# Tuning a minibinder against ribosome-binding factor A

The target was ribosome-binding factor A from Corynebacterium urealyticum, a bacterial protein that helps the small ribosomal subunit mature. The site combined a patch of beta sheet with a long helix, both mixing hydrophobic and charged side chains.

Target sequence: MADNARAARMAKRIQQIVAVAIEREIKDPRLEYVTITDTRMTGDLHDASVFYTVRGASIDEEPDVPLAAAALESAKGQLRKIVGDQLSVRFTPTLSFVHDTVPEASAHMEKLLAEARAKDEAVRAQAAQAKPAGEANPYKERN

The starting binder, 64 residues forming two helices and a connecting loop: MEGLSEEERRLRERIEERLDEAFEYLEKRIAKRIKKYGLSPEIAKEAFEELEELRIRYYEKYEQ

A model of the two together, with the target as the first chain:
């Protein structure tokens, strides 16, 4: 049985082959906005999961993930053949394409923390310039 | 065919591996950012609660 290091090296090769093939060999405009982000495979080297993201055609347009998925499914046989031609293995791994949600989650959390920092900075700036409102007065003696 | 096929199970395992690694990394990164920015414990709690909600949502996305 193949070890994890072998599977990881093979997955990296597959990732590179598929990324280049999508750009240079598959003539399907639906793949124009697809980026391969990660590839994982089973230890026996039989199955590879190819993770991808999709960008919108412009900054204001949402990604068309269903369109990209359909294009990848239609290209799957050709992509597997290209992978097999470039690998020196007895059995060419099967390919499964998975929409990658990790970049979206990462971006969401970064935005949340950036907004929290900006809110903190605004509160501190307001406090430095604030006129007394009569409620935050730690030096006031109670009579 | 009510159960997962072997192919579906192996695919789900690879997806879960990716998500587990990613969310472990995000958790550590968030903790470092909270310390670096000096954010309050209340903000830290909210951030980790949001991360957990995202994790659940993204796992559910692949189960359906």
């Amino acid at each position: 049985m193949a070890d994890n290091a072998r599977a990881a090296r093979m997955a990296k090769r597959i990732q590179q082959i598929v990324a280049v093939a999508i750009e240079r060999e598959i003539k399907d405009p639906r793949l124009e906005y697809v980026t391969i982000t990660d590839t994982r495979m089973t230890g026996d080297l039989h199955d590879a999961s190819v993770f991808y993201t999709v960008r919108g055609a412009s900054i204001d347009e949402e990604p068309d993930v269903p369109l990209a998925a359909a294009a990848l499914e239609s290209a799957k046989g050709q992509l597997r053949k290209i992978v097999g031609d470039q690998l020196s293995v007895r059995f060419t791994p099967t390919l499964s394409f998975v929409h990658d949600t990790v970049p979206e989650a990462s971006a969401h959390m970064e935005k949340l923390l950036a907004e929290a920092r900006a809110k903190d900075e605004a509160v501190r700036a307001q406090a430095a310039q604030a006129k007394p409102a009569g409620e935050a007065n730690p030096y006031k003696e109670r009579n | 065919m009510e159960g997962l096929s072997e192919e579906e199970r192996r695919l789900r395992e690879r997806i879960e591996e990716r998500l587990d690694e990613a969310f472990e990394y995000l958790e550590k990164r968030i903790a470092k950012r909270i310390k670096k920015y000096g954010l309050s414990p209340e903000i830290a709690k909210e951030a980790f609660e949001e991360l957990e909600e995202l994790r659940i949502r993204y796992y559910e996305k692949y189960e359906q």

All structures and outcomes described here came from model predictions, not from experiments. Each variant was made from the running best, initially the starting binder, and compared with it.

1. The binder bearing E21K/R33K/Y58F was predicted to underperform the running best. Binder E21 and R33 had formed salt bridges with target R40 and E110, respectively, while binder Y58 lay against target T101 and A105. The variant could not be placed reliably, so its contacts were unknown. Putting a positive lysine opposite target R40 was one plausible cost.

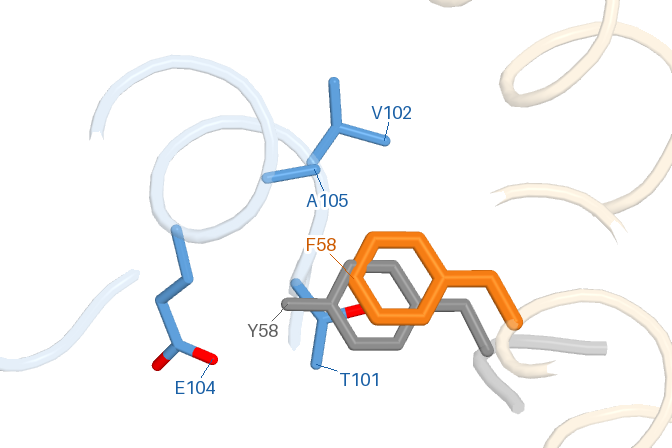
Y58F, with the old side chain in gray, the new one in orange, and target T101, V102, E104 and A105 in blue. Only one of the repeated predictions is pictured each time, with dashes for its possible hydrogen bonds; a bond that most other predictions lack is treated as absent in the text.

2. Next came Y37D/L39E/Y62T, whose modelled binding was weaker than that of the running best. Binder Y37 had rested on target R117, and L39 had grazed the target helix near D120. Binder Y62 had covered target V98 and hydrogen-bonded to the H99 backbone. No dependable pose emerged, but threonine probably lacked tyrosine's reach, and the new acids may have repelled target D120.

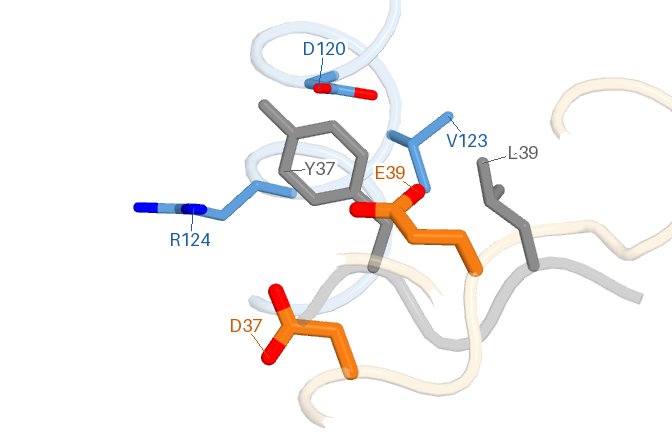
L39E and Y37D near target D120, V123 and R124, with the old binder laid onto the new pose.

3. R18F/A22I/F23I was a predicted loss for binding. Binder R18 had lain against target F51 and formed salt bridges with D38 and D100, while binder A22 and F23 touched target V102 and A105. The new arrangement was uncertain. Phenylalanine offered those target acids no polar partner, which may have mattered, though the isoleucines could also have contributed.

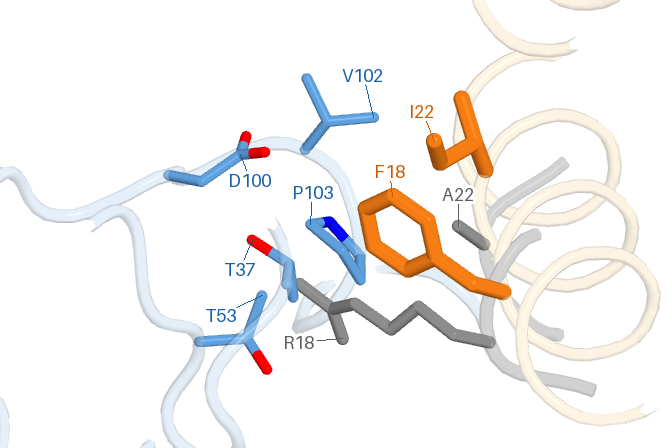
R18F and A22I near target D100, V102 and P103, with the old binder superimposed on the new pose.

4. The change was E50Q/Y58I/Y62F, and the computed hold on the target was looser. Binder E50 had hydrogen-bonded to target H108, and Y58 had leaned on target T101 and A105. Phenylalanine kept the ring of binder Y62 but lacked its hydroxyl, the likely link to the target's H99 backbone. Without a trustworthy pose, that explanation remained tentative.

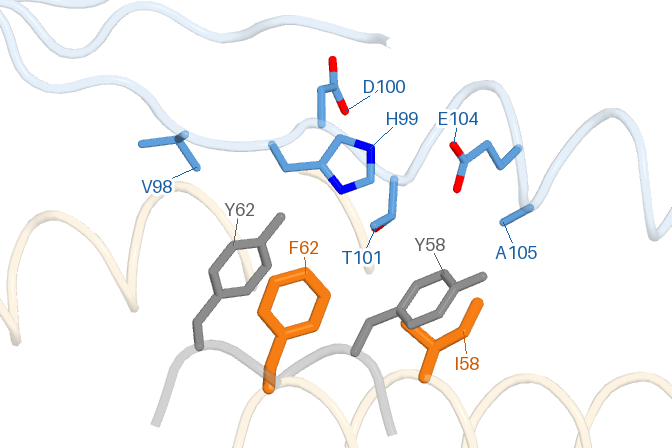
Y62F and Y58I beside target V98, H99, T101 and A105.

5. Here I15M/E17Y/R18E was examined, and predicted binding was diminished. Binder I15 had sat on the hydrophobic target pair F51 and V98, whereas E17 only brushed target R40. The model settled on no clear pose. Charge reversal at binder position 18 was a likely culprit, since it put an acid where arginine had paired with target D38 and D100.

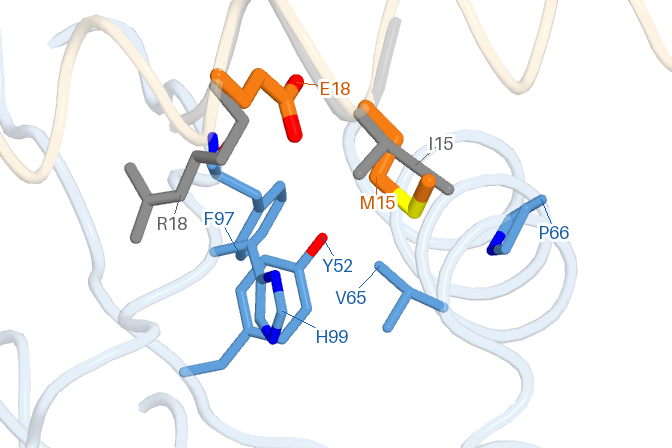
R18E and I15M with target Y52, F97 and H99, the old binder overlaid on the new pose.

6. Carrying R14H/R18Y/A47L, the binder was predicted to bind far better than the running best. Binder H14 kept arginine's hydrogen bond to target S49 and added contact with T42. Binder Y18 traded the salt bridges for a hydrogen bond to target D100 and lay against D38, R40, F51 and V102. A neutral ring plausibly relieved repulsion from target R40 while still offering a polar tip.

On the binder's second helix, L47 reached target L112 and L113, where alanine had made little contact. The backbone of binder G38 also gained a hydrogen bond to target R124. No substitution could be credited alone, and all three were carried forward.

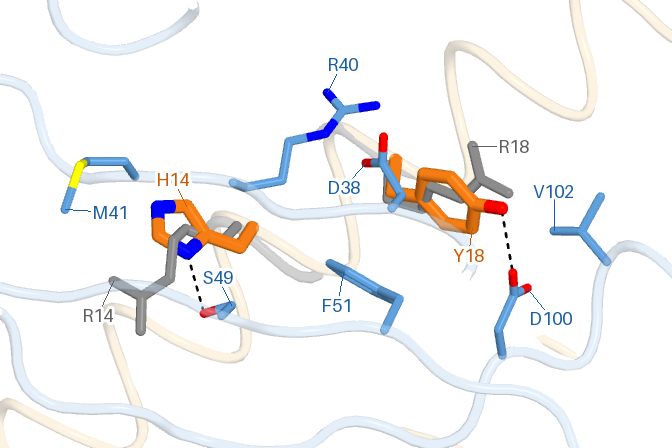
R18Y and R14H among target D38, R40, S49, F51 and D100.

7. The binder bearing L11V/Y37W/R57K performed about like the running best in the prediction, and was not kept. Binder W37 retained contact with target R117, added L113 and made a backbone hydrogen bond to R124. Binder position 11 stayed marginal, and 57 made no lasting contact. Losing the bonds from binder R33 to target E110 and from binder G38 to target R124 may have offset the gains.

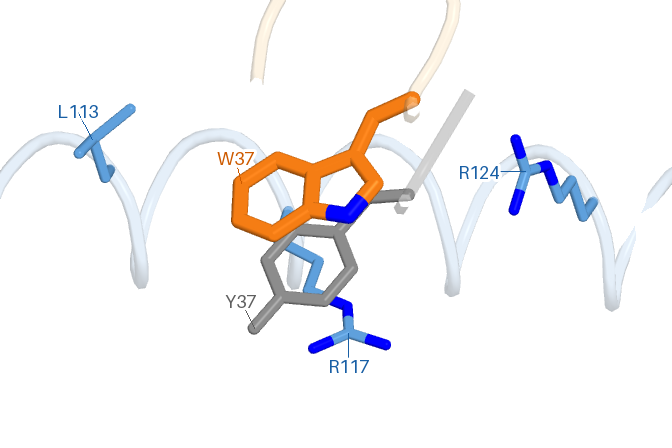
Y37W beside target L113, R117 and R124.

8. For H14N/K36E/E50K/Y58V, computed binding was far weaker than that of the running best. Binder H14 had nestled against target R40, M41, T42 and S49. Binder E50 had touched target L112, Y58 had met target T101 and A105, and K36 had no regular partner. Asparagine may have covered the sheet less well than histidine or arginine, but with no reliable pose the large drop went unexplained.

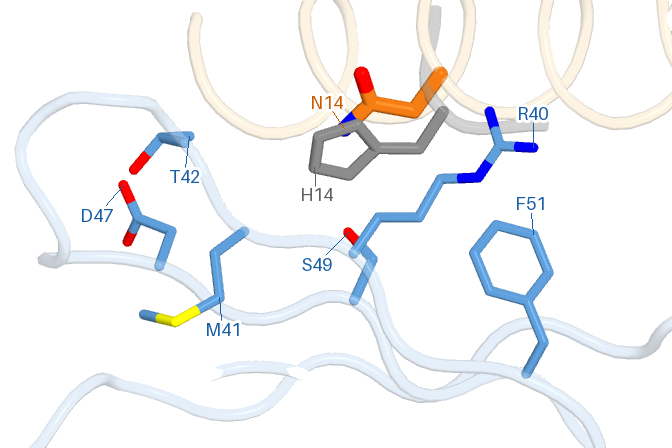
H14N with target R40, M41, T42 and S49.

9. L26A/L39W/K61Y was a loss for modelled binding. Binder W39 extended leucine's contacts to target L113 and R117, and Y61 added a hydrogen bond to target H99. However, binder A26 no longer reached target S106, and binder F23, I30 and R33 each lost a contact. Shrinking position 26 may have unsettled the fit between the binder's first helix and the target helix.

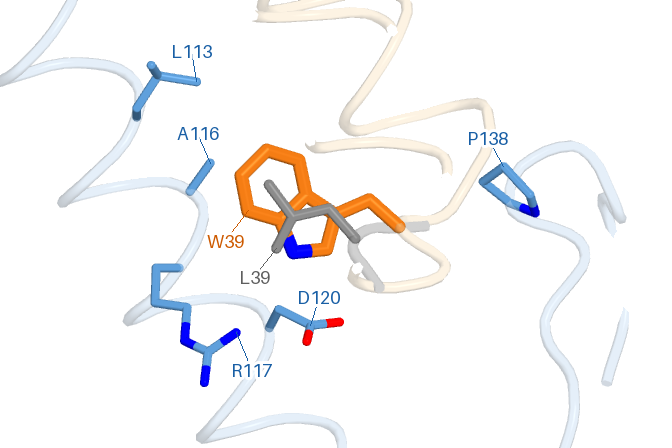
L39W near target L113, A116, R117 and D120.

10. With L11T/F23V/I30W/Y62L, the predicted hold was looser. Binder T11 gained a hydrogen bond to target S96, and W30 added target E110 to its neighbors M109 and L113. But binder V23 fell away from target A105, and L62 lost both target V98 and the hydrogen bonds to the H99 and T101 backbone. Losing that tyrosine anchor plausibly outweighed the additions.

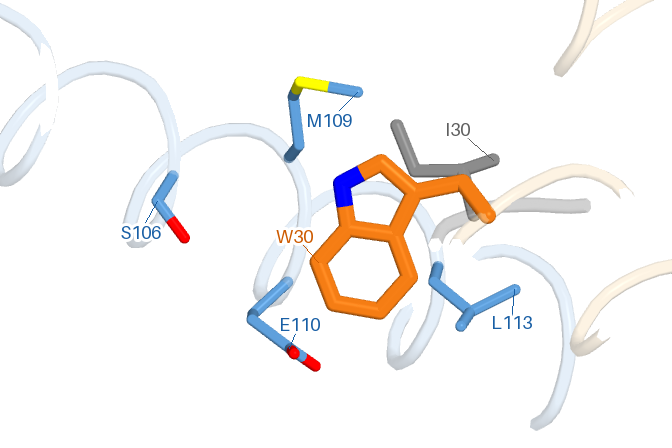
I30W beside target S106, M109, E110 and L113.

11. When H14R/E24D/Y37L was examined, expected binding was slightly diminished. Binder R14 met the same target residues as histidine, L37 still touched target R117, and position 24 remained off the interface. The small cost may have been indirect: despite gains elsewhere, binder Y18, G38 and L39 lost contact with target V102, R124 and D120, respectively.

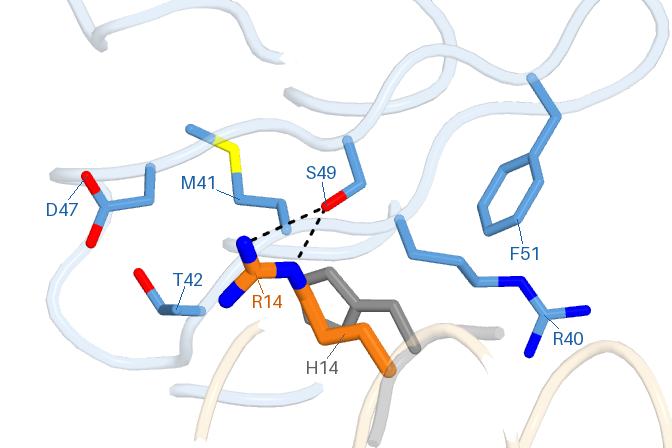
H14R with target R40, M41, T42 and S49.

12. Carrying I30Y/G38Y/E46W, the binder was computed to bind worse than the running best. Binder Y30 added hydrogen bonds to target E110, and W46 newly reached target L112 and A116. Binder Y38 lost glycine's backbone bond to target R124. The contacts did not readily explain the result, though the loop may have needed glycine's flexibility, or position 30 may have disfavored a bulky ring.

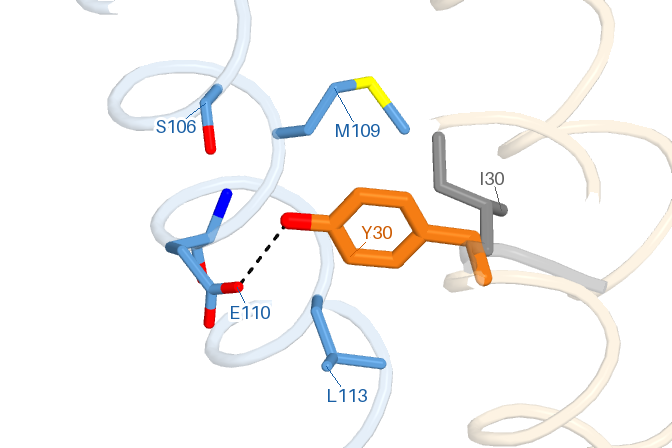
I30Y beside target S106, M109, E110 and L113.

13. The binder bearing A22H/R33K/I43S was predicted to outperform the running best. Binder H22 stayed on target V102, and K33 preserved arginine's contacts with target E110 and L113. Binder S43 hydrogen-bonded to target D120, where isoleucine had merely pressed against it, and the backbone of binder S40 joined in, although the G38 bond to target R124 dropped out. Polar partners probably suited D120 better than a greasy one, but that substitution was not tested alone. All three were carried forward.

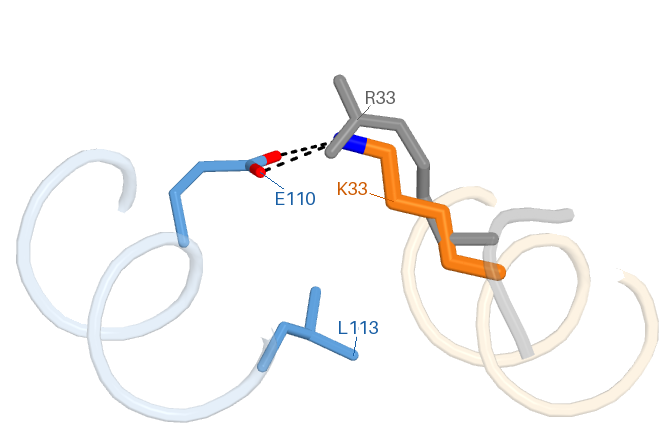
R33K beside target E110 and L113.

14. For E17A/Y25K/Y37W/Y58V, predicted binding was stronger than that of the running best, and all four substitutions were kept. Binder W37 spanned target L113 and R117, where tyrosine had touched only R117. Binder V58 largely withdrew from target T101 and A105, while positions 17 and 25 remained peripheral. The broader ring may have helped, but Y37W had also appeared in the neutral variant 7, so the contacts left the gain partly unexplained.

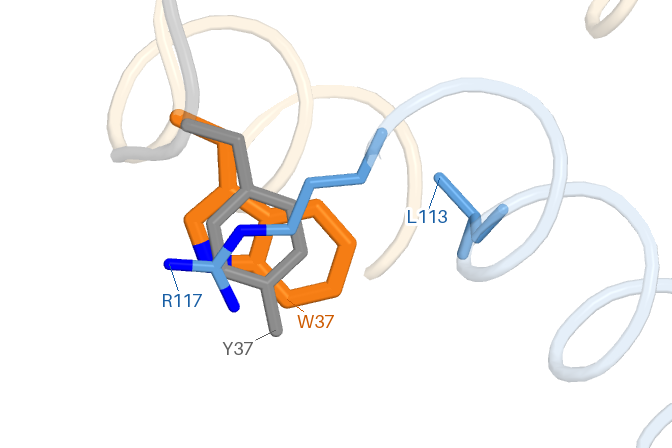
Y37W with target L113 and R117.

The overall best was variant 14, predicted to bind far better than the start. It carried R14H/E17A/R18Y/A22H/Y25K/R33K/Y37W/I43S/A47L/Y58V.

Final sequence: MEGLSEEERRLREHIEAYLDEHFEKLEKRIAKKIKKWGLSPESAKELFEELEELRIRVYEKYEQ

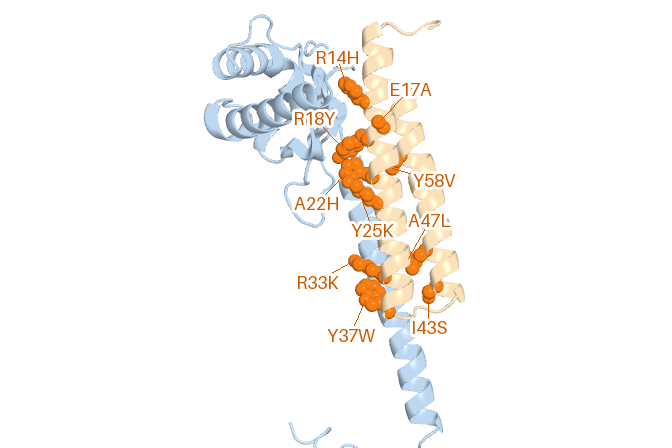
The final complex, with the target pale blue, the binder pale orange and side chains that differ from the start as orange spheres.

On the target's sheet, the predictions favored a binder with histidine at 14, bonding to target S49, and hydrophobic I15 over target F51 and V98. They favored tyrosine at binder position 18, its ring beside target R40 and its hydroxyl available to D100, and at 62, bonding to the target backbone. Every variant that replaced Y62 fared worse, though always alongside other substitutions.

Along the target helix, the favored binder laid L26, I30, W37, L47, L51 and L54 over the hydrophobic stripe of target M109, L112 and L113. Polar partners lined the edges: binder R10 for target D47, E21 for target R40, R29 and K33 for target E110, and S40 and S43 for target D120.

Within the limits of these grouped substitutions, the predictions argued against reversing charge at binder position 18 or 21, shrinking L26, putting an aromatic ring at 30 or replacing G38. Extra contacts from larger side chains did not reliably improve predicted binding when existing anchors were lost.